# Side-chain changes in a nanobody designed against a rhodanese domain protein

The target was a rhodanese domain protein from *Lachnoclostridium phytofermentans*: MYFEGVRLDEISRYIDRKDAIIVDLRKKEDYDKGHIPNAVSVPYTSSEELAEKVRYFKVIILYCYRGNLSMLAARDLSGIQGKVYHICGGIHAYPYRLER

The starting binder was a 117-residue nanobody: QVQLQESGGGLVEAGGSLRLSCLGSGLTSSLFMMGWFRQAPGKEREFVASIRLPGGFTNYADSVKGRFTISRDNAKNTVYLQMSSLKPEDTAVYYCAGLTGSGDYVWGQGTQVTVSS

Predicted complex (target, then binder):
């Protein structure tokens, strides 16, 4: 069971990984305005609901607006075997083109 | 909404092959990923293979690597699982699944695969 922060320059290694899921924990409406490529929209409600959506992935990358929520969500995520990361600085620190 | 329908299951001898099909209908453009899961009696459902619809990237469980191949026919809205070198431990109900951009899973009804020794 692993948890750690991912720096922005490390994110590119995971964006196209076949066994990874990138999870946007922000509100759906903010996701629709722009999100990290290949991210799915799962507004955060509970660690149990999040676990059900990600448990089949070997790498789980969580992000929110600035990183605080995704860090706490990553810490609290349990009952899964995948490696859990969060994006330090959240989407605010992401400098590349977002997907709509 | 999306509906998924599996076909191609059956009884096969160990070492044999089967091809499973998953036909998608409805709003299949909403899917981020499609794949196959399986559930043996008394066990939890486990991942088998997936194909990411953007980019076509595939992923496999370690237990099936080199024996199973997932592929997609975009024109027919169909995902296939070619199973080769089948073993008795592959016996399970195989479910087609889709993962939406909202992280929701859509499941088919399942198709039985039985591998006899």
């Amino acid at each position: 069971m692993y948890f750690e922060g991912v720096r922005l320059d490390e994110i590119s290694r995971y964006i196209d990984r076949k066994d990874a899921i990138i999870v946007d924990l922000r509100k759906k409406e903010d996701y629709d305005k722009g999100h990290i490529p290949n991210a799915v929209s799962v507004p955060y409600t509970s660690s149990e609901e999040l676990a059900e959506k990600v448990r089949y992935f070997k790498v789980i990358i969580l992000y929110c607006y600035r990183g605080n929520l995704s860090m706490l969500a990553a810490r609290d995520l349990s009952g899964i075997q995948g490696k859990v990361y969060h994006i330090c600085g959240g989407i605010h620190a992401y400098p590349y083109r977002l997907e709509r | 909404q999306v509906q998924l329908q599996e076909s191609g299951g059956g009884l096969v001898e160990a070492g044999g092959s089967l091809r499973l099909s998953c036909l998608g209908s409805g709003l299949t453009s909403s899917l981020f990923m499609m794949g196959w899961f399986r559930q043996a009696p008394g066990k939890e459902r486990e991942f088998v293979a997936s194909i990411r619809l953007p980019g076509g990237f595939t992923n496999y469980a370690d237990s099936v690597k080199g024996r199973f191949t997932i592929s997609r026919d975009n024109a027919k809205n169909t995902v296939y699982l070619q199973m080769s070198s089948l073993k008795p431990e592959d016996t399970a109900v195989y479910y087609c699944a889709g993962l939406t951009g909202s992280g929701d899973y859509v499941w088919g009804q399942g198709t039985q695969v039985t591998v006899s020794s």

Numbering is sequential along each chain, rather than by an antibody scheme. All structures and binding effects described here were predicted by computation, not measured in a laboratory.

The site combined a helical residue, Lys53, with several target loops. The binder's CDR3 met Ser41, Lys53, Tyr56 and Phe57; CDR1 met Asn38 and Phe57; CDR2 reached Arg17 and Lys18; and the framework faced Tyr56 and Lys58. Each mutant was built from, and compared with, the best design so far, termed the incumbent.

## 1. Position 103

With aspartate in place of Gly103, the binder was predicted to bind less avidly. This CDR3 glycine had only grazed target Val40, Ser41, Val42 and Lys53, and the mutant had no reliable pose. The loop may have lacked room for a side chain.

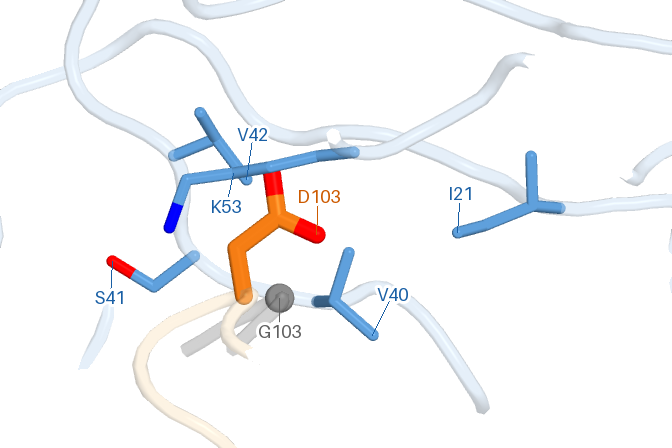
Aspartate in place of Gly103, overlaid on the earlier pose near target Val40, Ser41 and Lys53, with the old residue gray, the new orange and the target's blue. Dashes in these pictures mark polar contacts in a single prediction; the description keeps to bonds found in a majority of the models.

## 2. Position 52

With asparagine in place of Arg52, modelled engagement was worse than the incumbent's. The CDR2 arginine had hydrogen-bonded to the backbone of target Arg17. Asparagine may have been too short to do so, although its pose was uncertain.

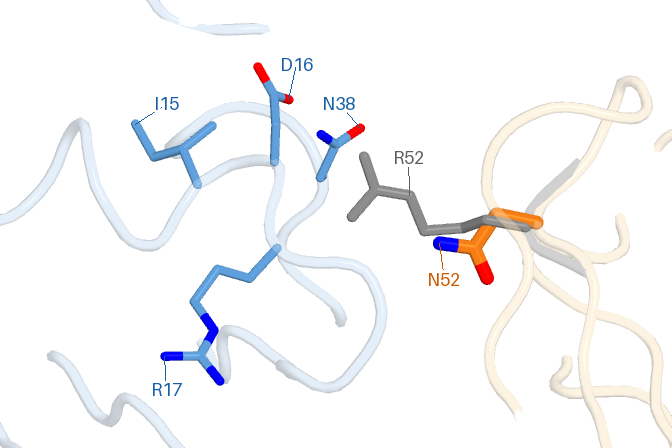
Asparagine in place of Arg52, overlaid on the earlier pose near target Arg17 and Asn38.

## 3. Positions 52 and 101

Tyrosine in place of Arg52, with arginine in place of Gly101, seemed to diminish predicted affinity. The original residues had hydrogen-bonded to the backbones of target Arg17 and Ser41, respectively. No dependable pose emerged, and neither change could be blamed individually.

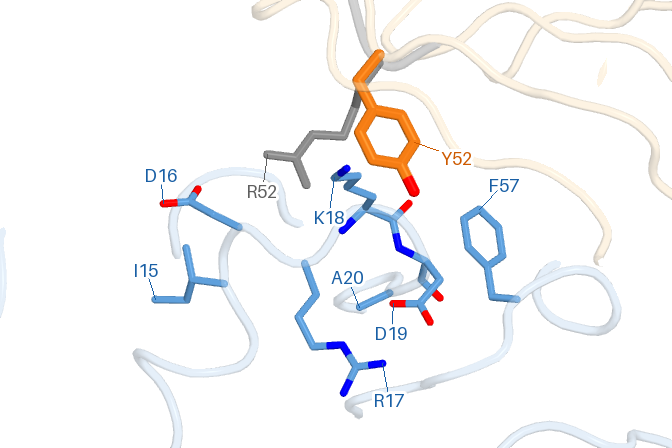
Tyrosine in place of Arg52, overlaid on the earlier pose near target Arg17, Asp19 and Phe57.

## 4. Position 104

With glutamate in place of Asp104, the binder was expected to bind less avidly. The CDR3 aspartate had formed a salt bridge with target Lys53. Glutamate preserved the charge yet left the pose unresolved, suggesting that length also mattered.

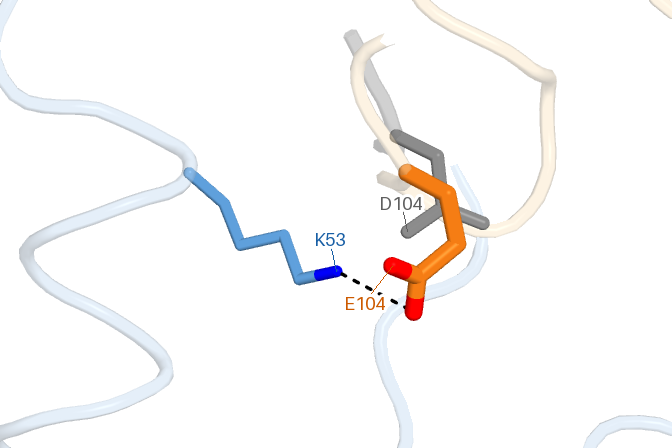
Glutamate in place of Asp104, with target Lys53.

## 5. Position 102

With isoleucine in place of Ser102, computed engagement fell below the incumbent's. Serine had hydrogen-bonded to target Lys53 through its backbone, and the mutant could not be placed reliably. A branched, nonpolar side chain perhaps distorted this stretch of CDR3.

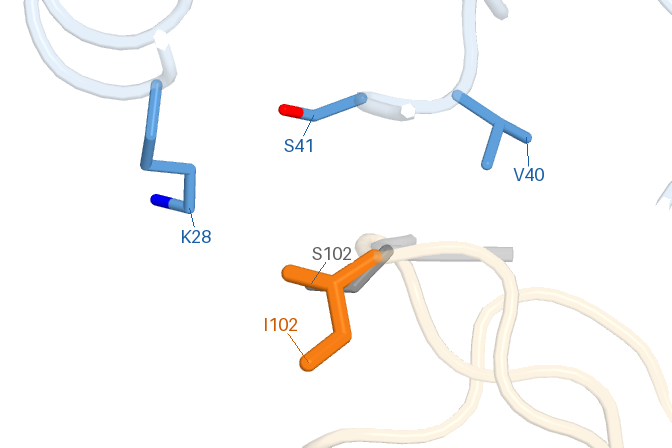
Isoleucine in place of Ser102, near target Lys28, Val40 and Ser41.

## 6. Position 105

Leucine in place of Tyr105 appeared to diminish predicted affinity. The CDR3 tyrosine had rested against target Lys53 and Tyr56 and hydrogen-bonded to the Lys53 backbone. Leucine offered neither a flat ring nor a hydroxyl, which may explain its ill-defined pose.

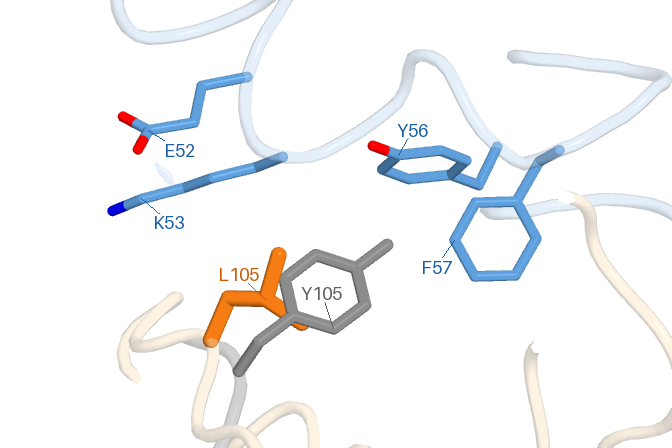
Leucine in place of Tyr105, near target Lys53 and Tyr56.

## 7. Positions 52 and 105

With tyrosine in place of Arg52 and serine in place of Tyr105, the binder was predicted to bind far less avidly. Both original residues had hydrogen-bonded to the target backbone, and no credible pose remained. Serine kept a hydroxyl without tyrosine's reach, but the two effects were inseparable.

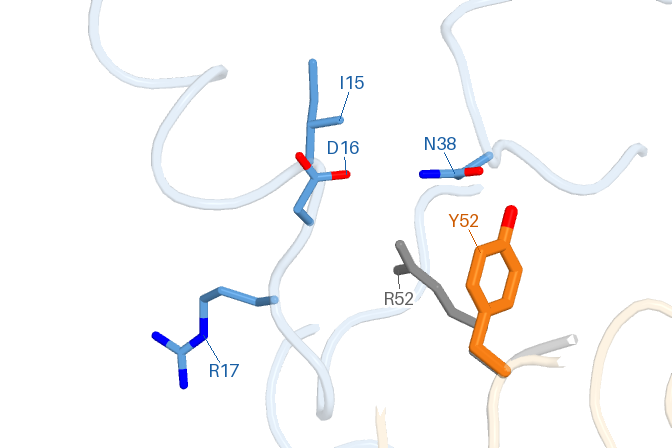
Tyrosine in place of Arg52, overlaid on the earlier pose near target Asp16, Arg17 and Asn38.

## 8. Position 101

With tyrosine in place of Gly101, modelled engagement was far better, and this mutant became the incumbent. The backbone hydrogen bond with target Ser41 persisted, while the one to Lys53 passed from binder Ser102 to Gly103. The ring may have covered surface around target Val40 or steadied CDR3, though the contacts alone did not explain so large a gain.

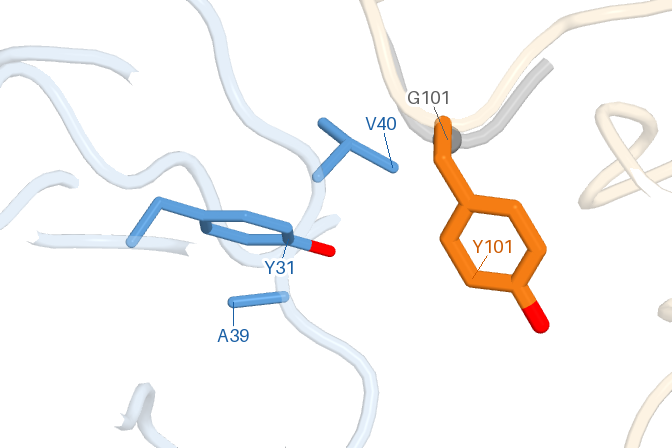
Tyrosine in place of Gly101, near target Tyr31, Ala39 and Val40.

## 9. Position 52

Tyrosine in place of Arg52, on the Tyr101 background, seemed to diminish predicted affinity sharply. Arginine now merely brushed target Ile15, Asp16, Arg17 and Asn38, yet the mutant had no trustworthy pose. Such faint contacts did not account for the loss.

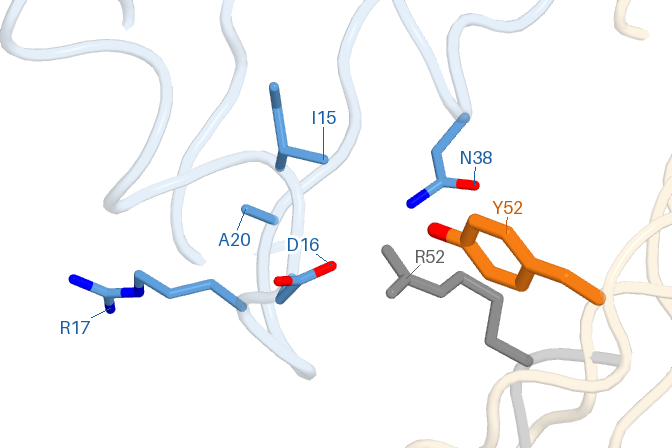
Tyrosine in place of Arg52, near target Ile15, Asp16, Arg17 and Asn38.

## 10. Positions 99 and 101

With threonine in place of Leu99 and isoleucine in place of Tyr101, the binder was expected to bind much less avidly. Leucine had lain against target Phe57, and tyrosine had paired with the Ser41 backbone. The pose became uncertain; both CDR3 residues had shrunk, and either could have been responsible.

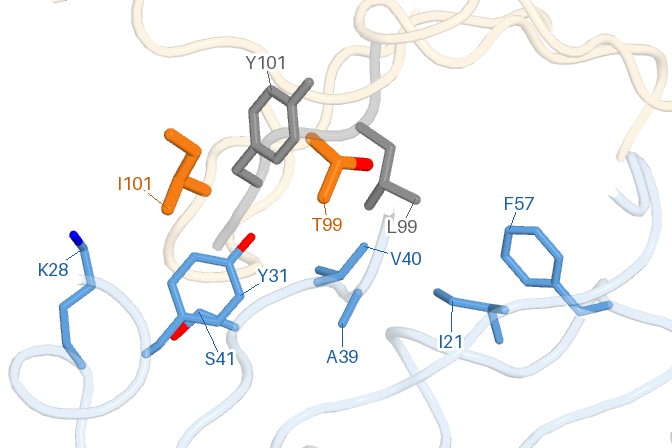
Threonine in place of Leu99 and isoleucine in place of Tyr101, near target Val40, Ser41 and Phe57.

## 11. Position 101

With glutamine in place of Tyr101, computed engagement was worse than the incumbent's. The backbone bond with target Ser41 survived, so the difference presumably lay in the side chain, where a flexible amide had replaced a broad ring.

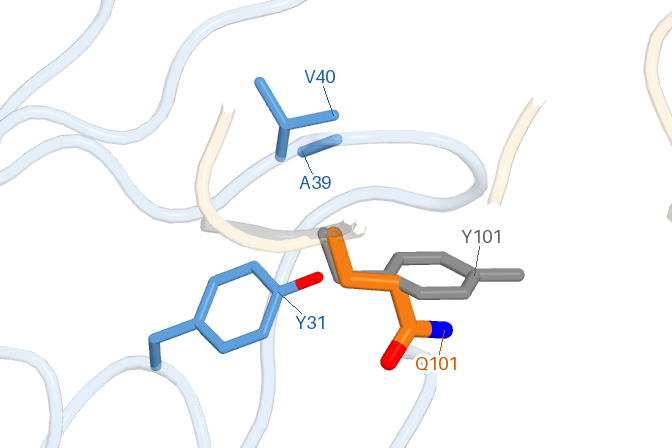
Glutamine in place of Tyr101, near target Tyr31, Ala39 and Val40.

## 12. Position 101

Asparagine in place of Tyr101 appeared to diminish predicted affinity greatly. Again the backbone bond with target Ser41 held. The shorter amide fared worse than glutamine, consistent with a position that rewarded surface coverage.

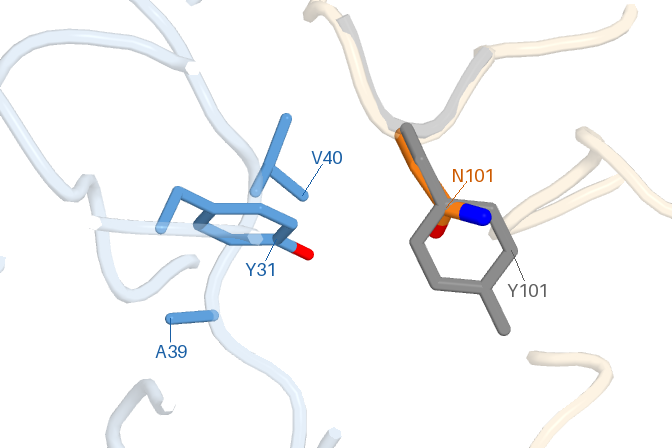
Asparagine in place of Tyr101, near target Tyr31, Ala39 and Val40.

## 13. Positions 54 and 99

With arginine in place of Pro54 and phenylalanine in place of Leu99, the binder was predicted to bind far more avidly, and both changes were carried forward. In CDR2, proline had scarcely reached target Asn38; arginine lay against it and formed a salt bridge with target Glu99. Phenylalanine extended leucine's contact with target Phe57 to Ile21, Val40 and Lys53.

Binder Phe32 also gained contact with target Ile21 and Phe57, and framework Phe47 with target Tyr56. The charge pair and the fuller hydrophobic cluster could each have contributed, since neither change was tested alone.

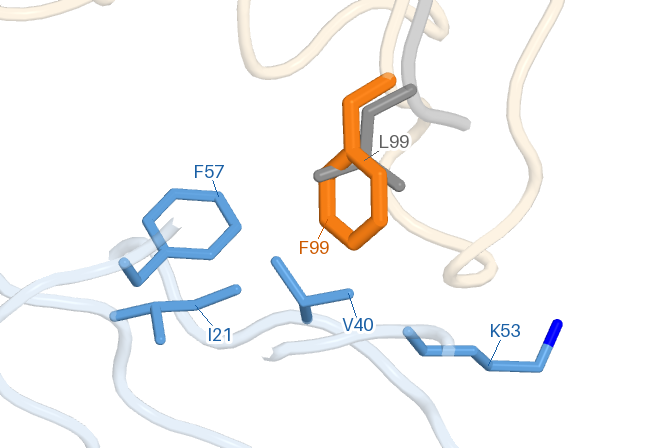
Phenylalanine in place of Leu99, among target Ile21, Val40, Lys53 and Phe57.

## 14. Position 52

With tyrosine in place of Arg52, now alongside Arg54 and Phe99, modelled engagement was better, giving a new incumbent. Arginine had been hydrogen-bonding to the backbones of target Lys18 and Ala20. Tyrosine bonded to the Asp19 backbone and added packing against Asp19, Ala20 and Phe57.

The same change had been strongly unfavorable in mutant 9. Arg54 and Phe99 had plausibly since settled the interface so that a ring could fit at the cluster's edge.

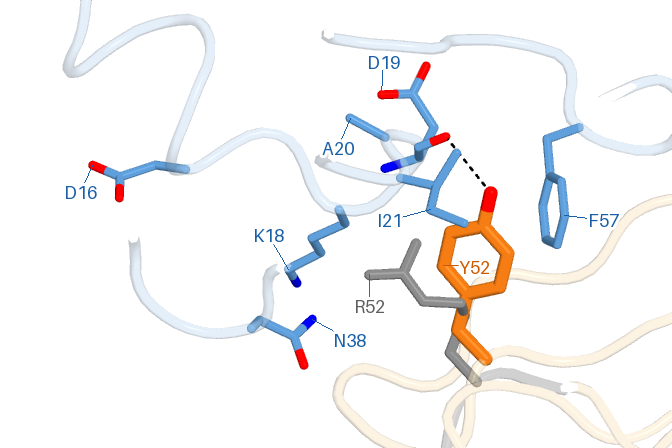
Tyrosine in place of Arg52, near target Asp19, Ala20 and Phe57.

## 15. Position 105

Lysine in place of Tyr105 seemed to diminish predicted affinity severely. Tyrosine had still been resting on target Lys53 and bonding to its backbone, whereas the mutant lacked a dependable pose. Like leucine and serine, lysine removed the ring, and it may also have repelled Lys53.

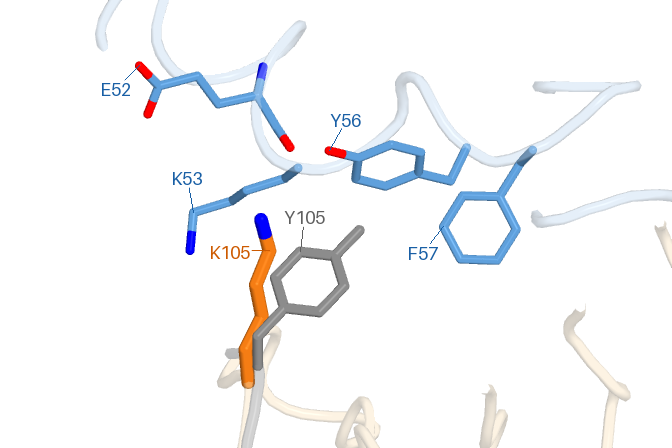
Lysine in place of Tyr105, overlaid on the earlier pose near target Lys53 and Tyr56.

## 16. Position 99

With serine in place of Phe99, the binder was expected to bind far less avidly. The ring had touched target Ile21, Val40, Lys53 and Phe57, and without it the pose was unresolved. A small polar residue probably left this largely hydrophobic patch unfilled.

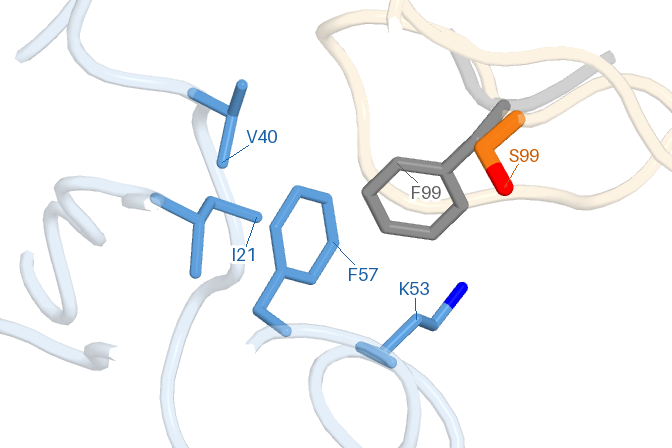
Serine in place of Phe99, among target Ile21, Val40, Lys53 and Phe57.

## 17. Position 32

With glycine in place of Phe32, computed engagement was far worse than the incumbent's. The CDR1 ring had covered target Ile21, Asn38, Val40 and Phe57; glycine made no lasting contact. Binder Tyr101 lost a hydrogen bond to target Asn38, and Arg54 exchanged its salt bridge with target Glu99 for a bond to the Arg17 backbone. Phe32 thus appeared to brace its neighbors too.

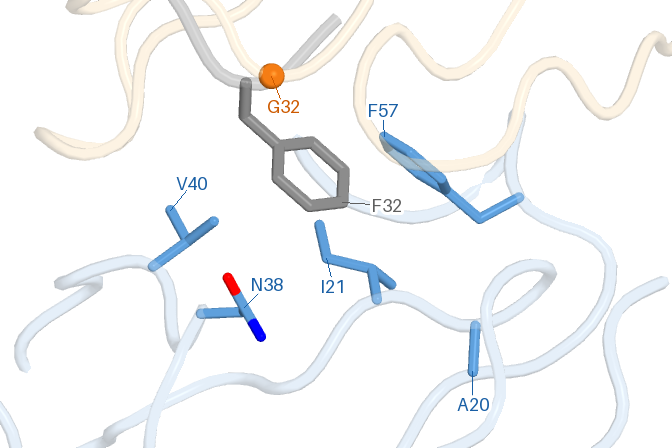
Glycine in place of Phe32, near target Ile21, Asn38, Val40 and Phe57.

## Requirements of the target

The best design was mutant 14, which differed from the start by Tyr52, Arg54, Phe99 and Tyr101. It had a confidently modelled interface and far better predicted binding than the starting nanobody.

Its sequence was: QVQLQESGGGLVEAGGSLRLSCLGSGLTSSLFMMGWFRQAPGKEREFVASIYLRGGFTNYADSVKGRFTISRDNAKNTVYLQMSSLKPEDTAVYYCAGFTYSGDYVWGQGTQVTVSS

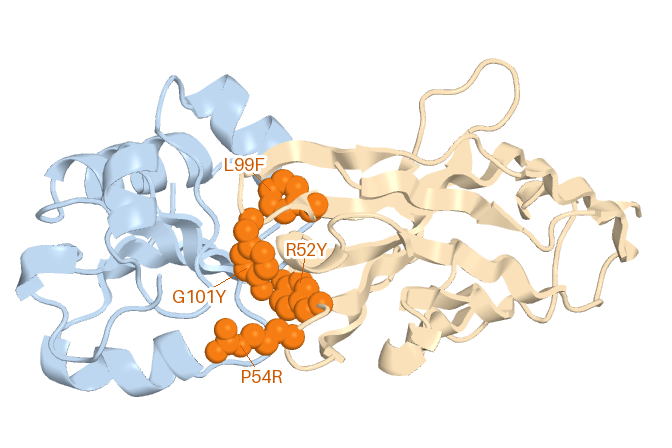
The final complex, with the target pale blue, the binder pale orange and side chains differing from the start as orange spheres.

The predictions favored an aromatic center, with binder Phe32 and Phe99 covering target Ile21, Val40 and Phe57. Beside it they favored Tyr101, which in the final model paired with the Ser41 backbone and contacted Asn38 and Val40. Target Lys53 was best served by binder Gly103, Asp104 and Tyr105, supplying a backbone bond, a short acid and a hydroxyl-bearing ring. Binder Arg54 complemented target Glu99, although its separate contribution was unknown, and Tyr52 was favored only once Arg54 and Phe99 were present.

The predictions disfavored stripping the ring from binder positions 32, 99, 101 or 105, lengthening the acid at 104, and introducing asparagine at 52, isoleucine at 102 or aspartate at 103.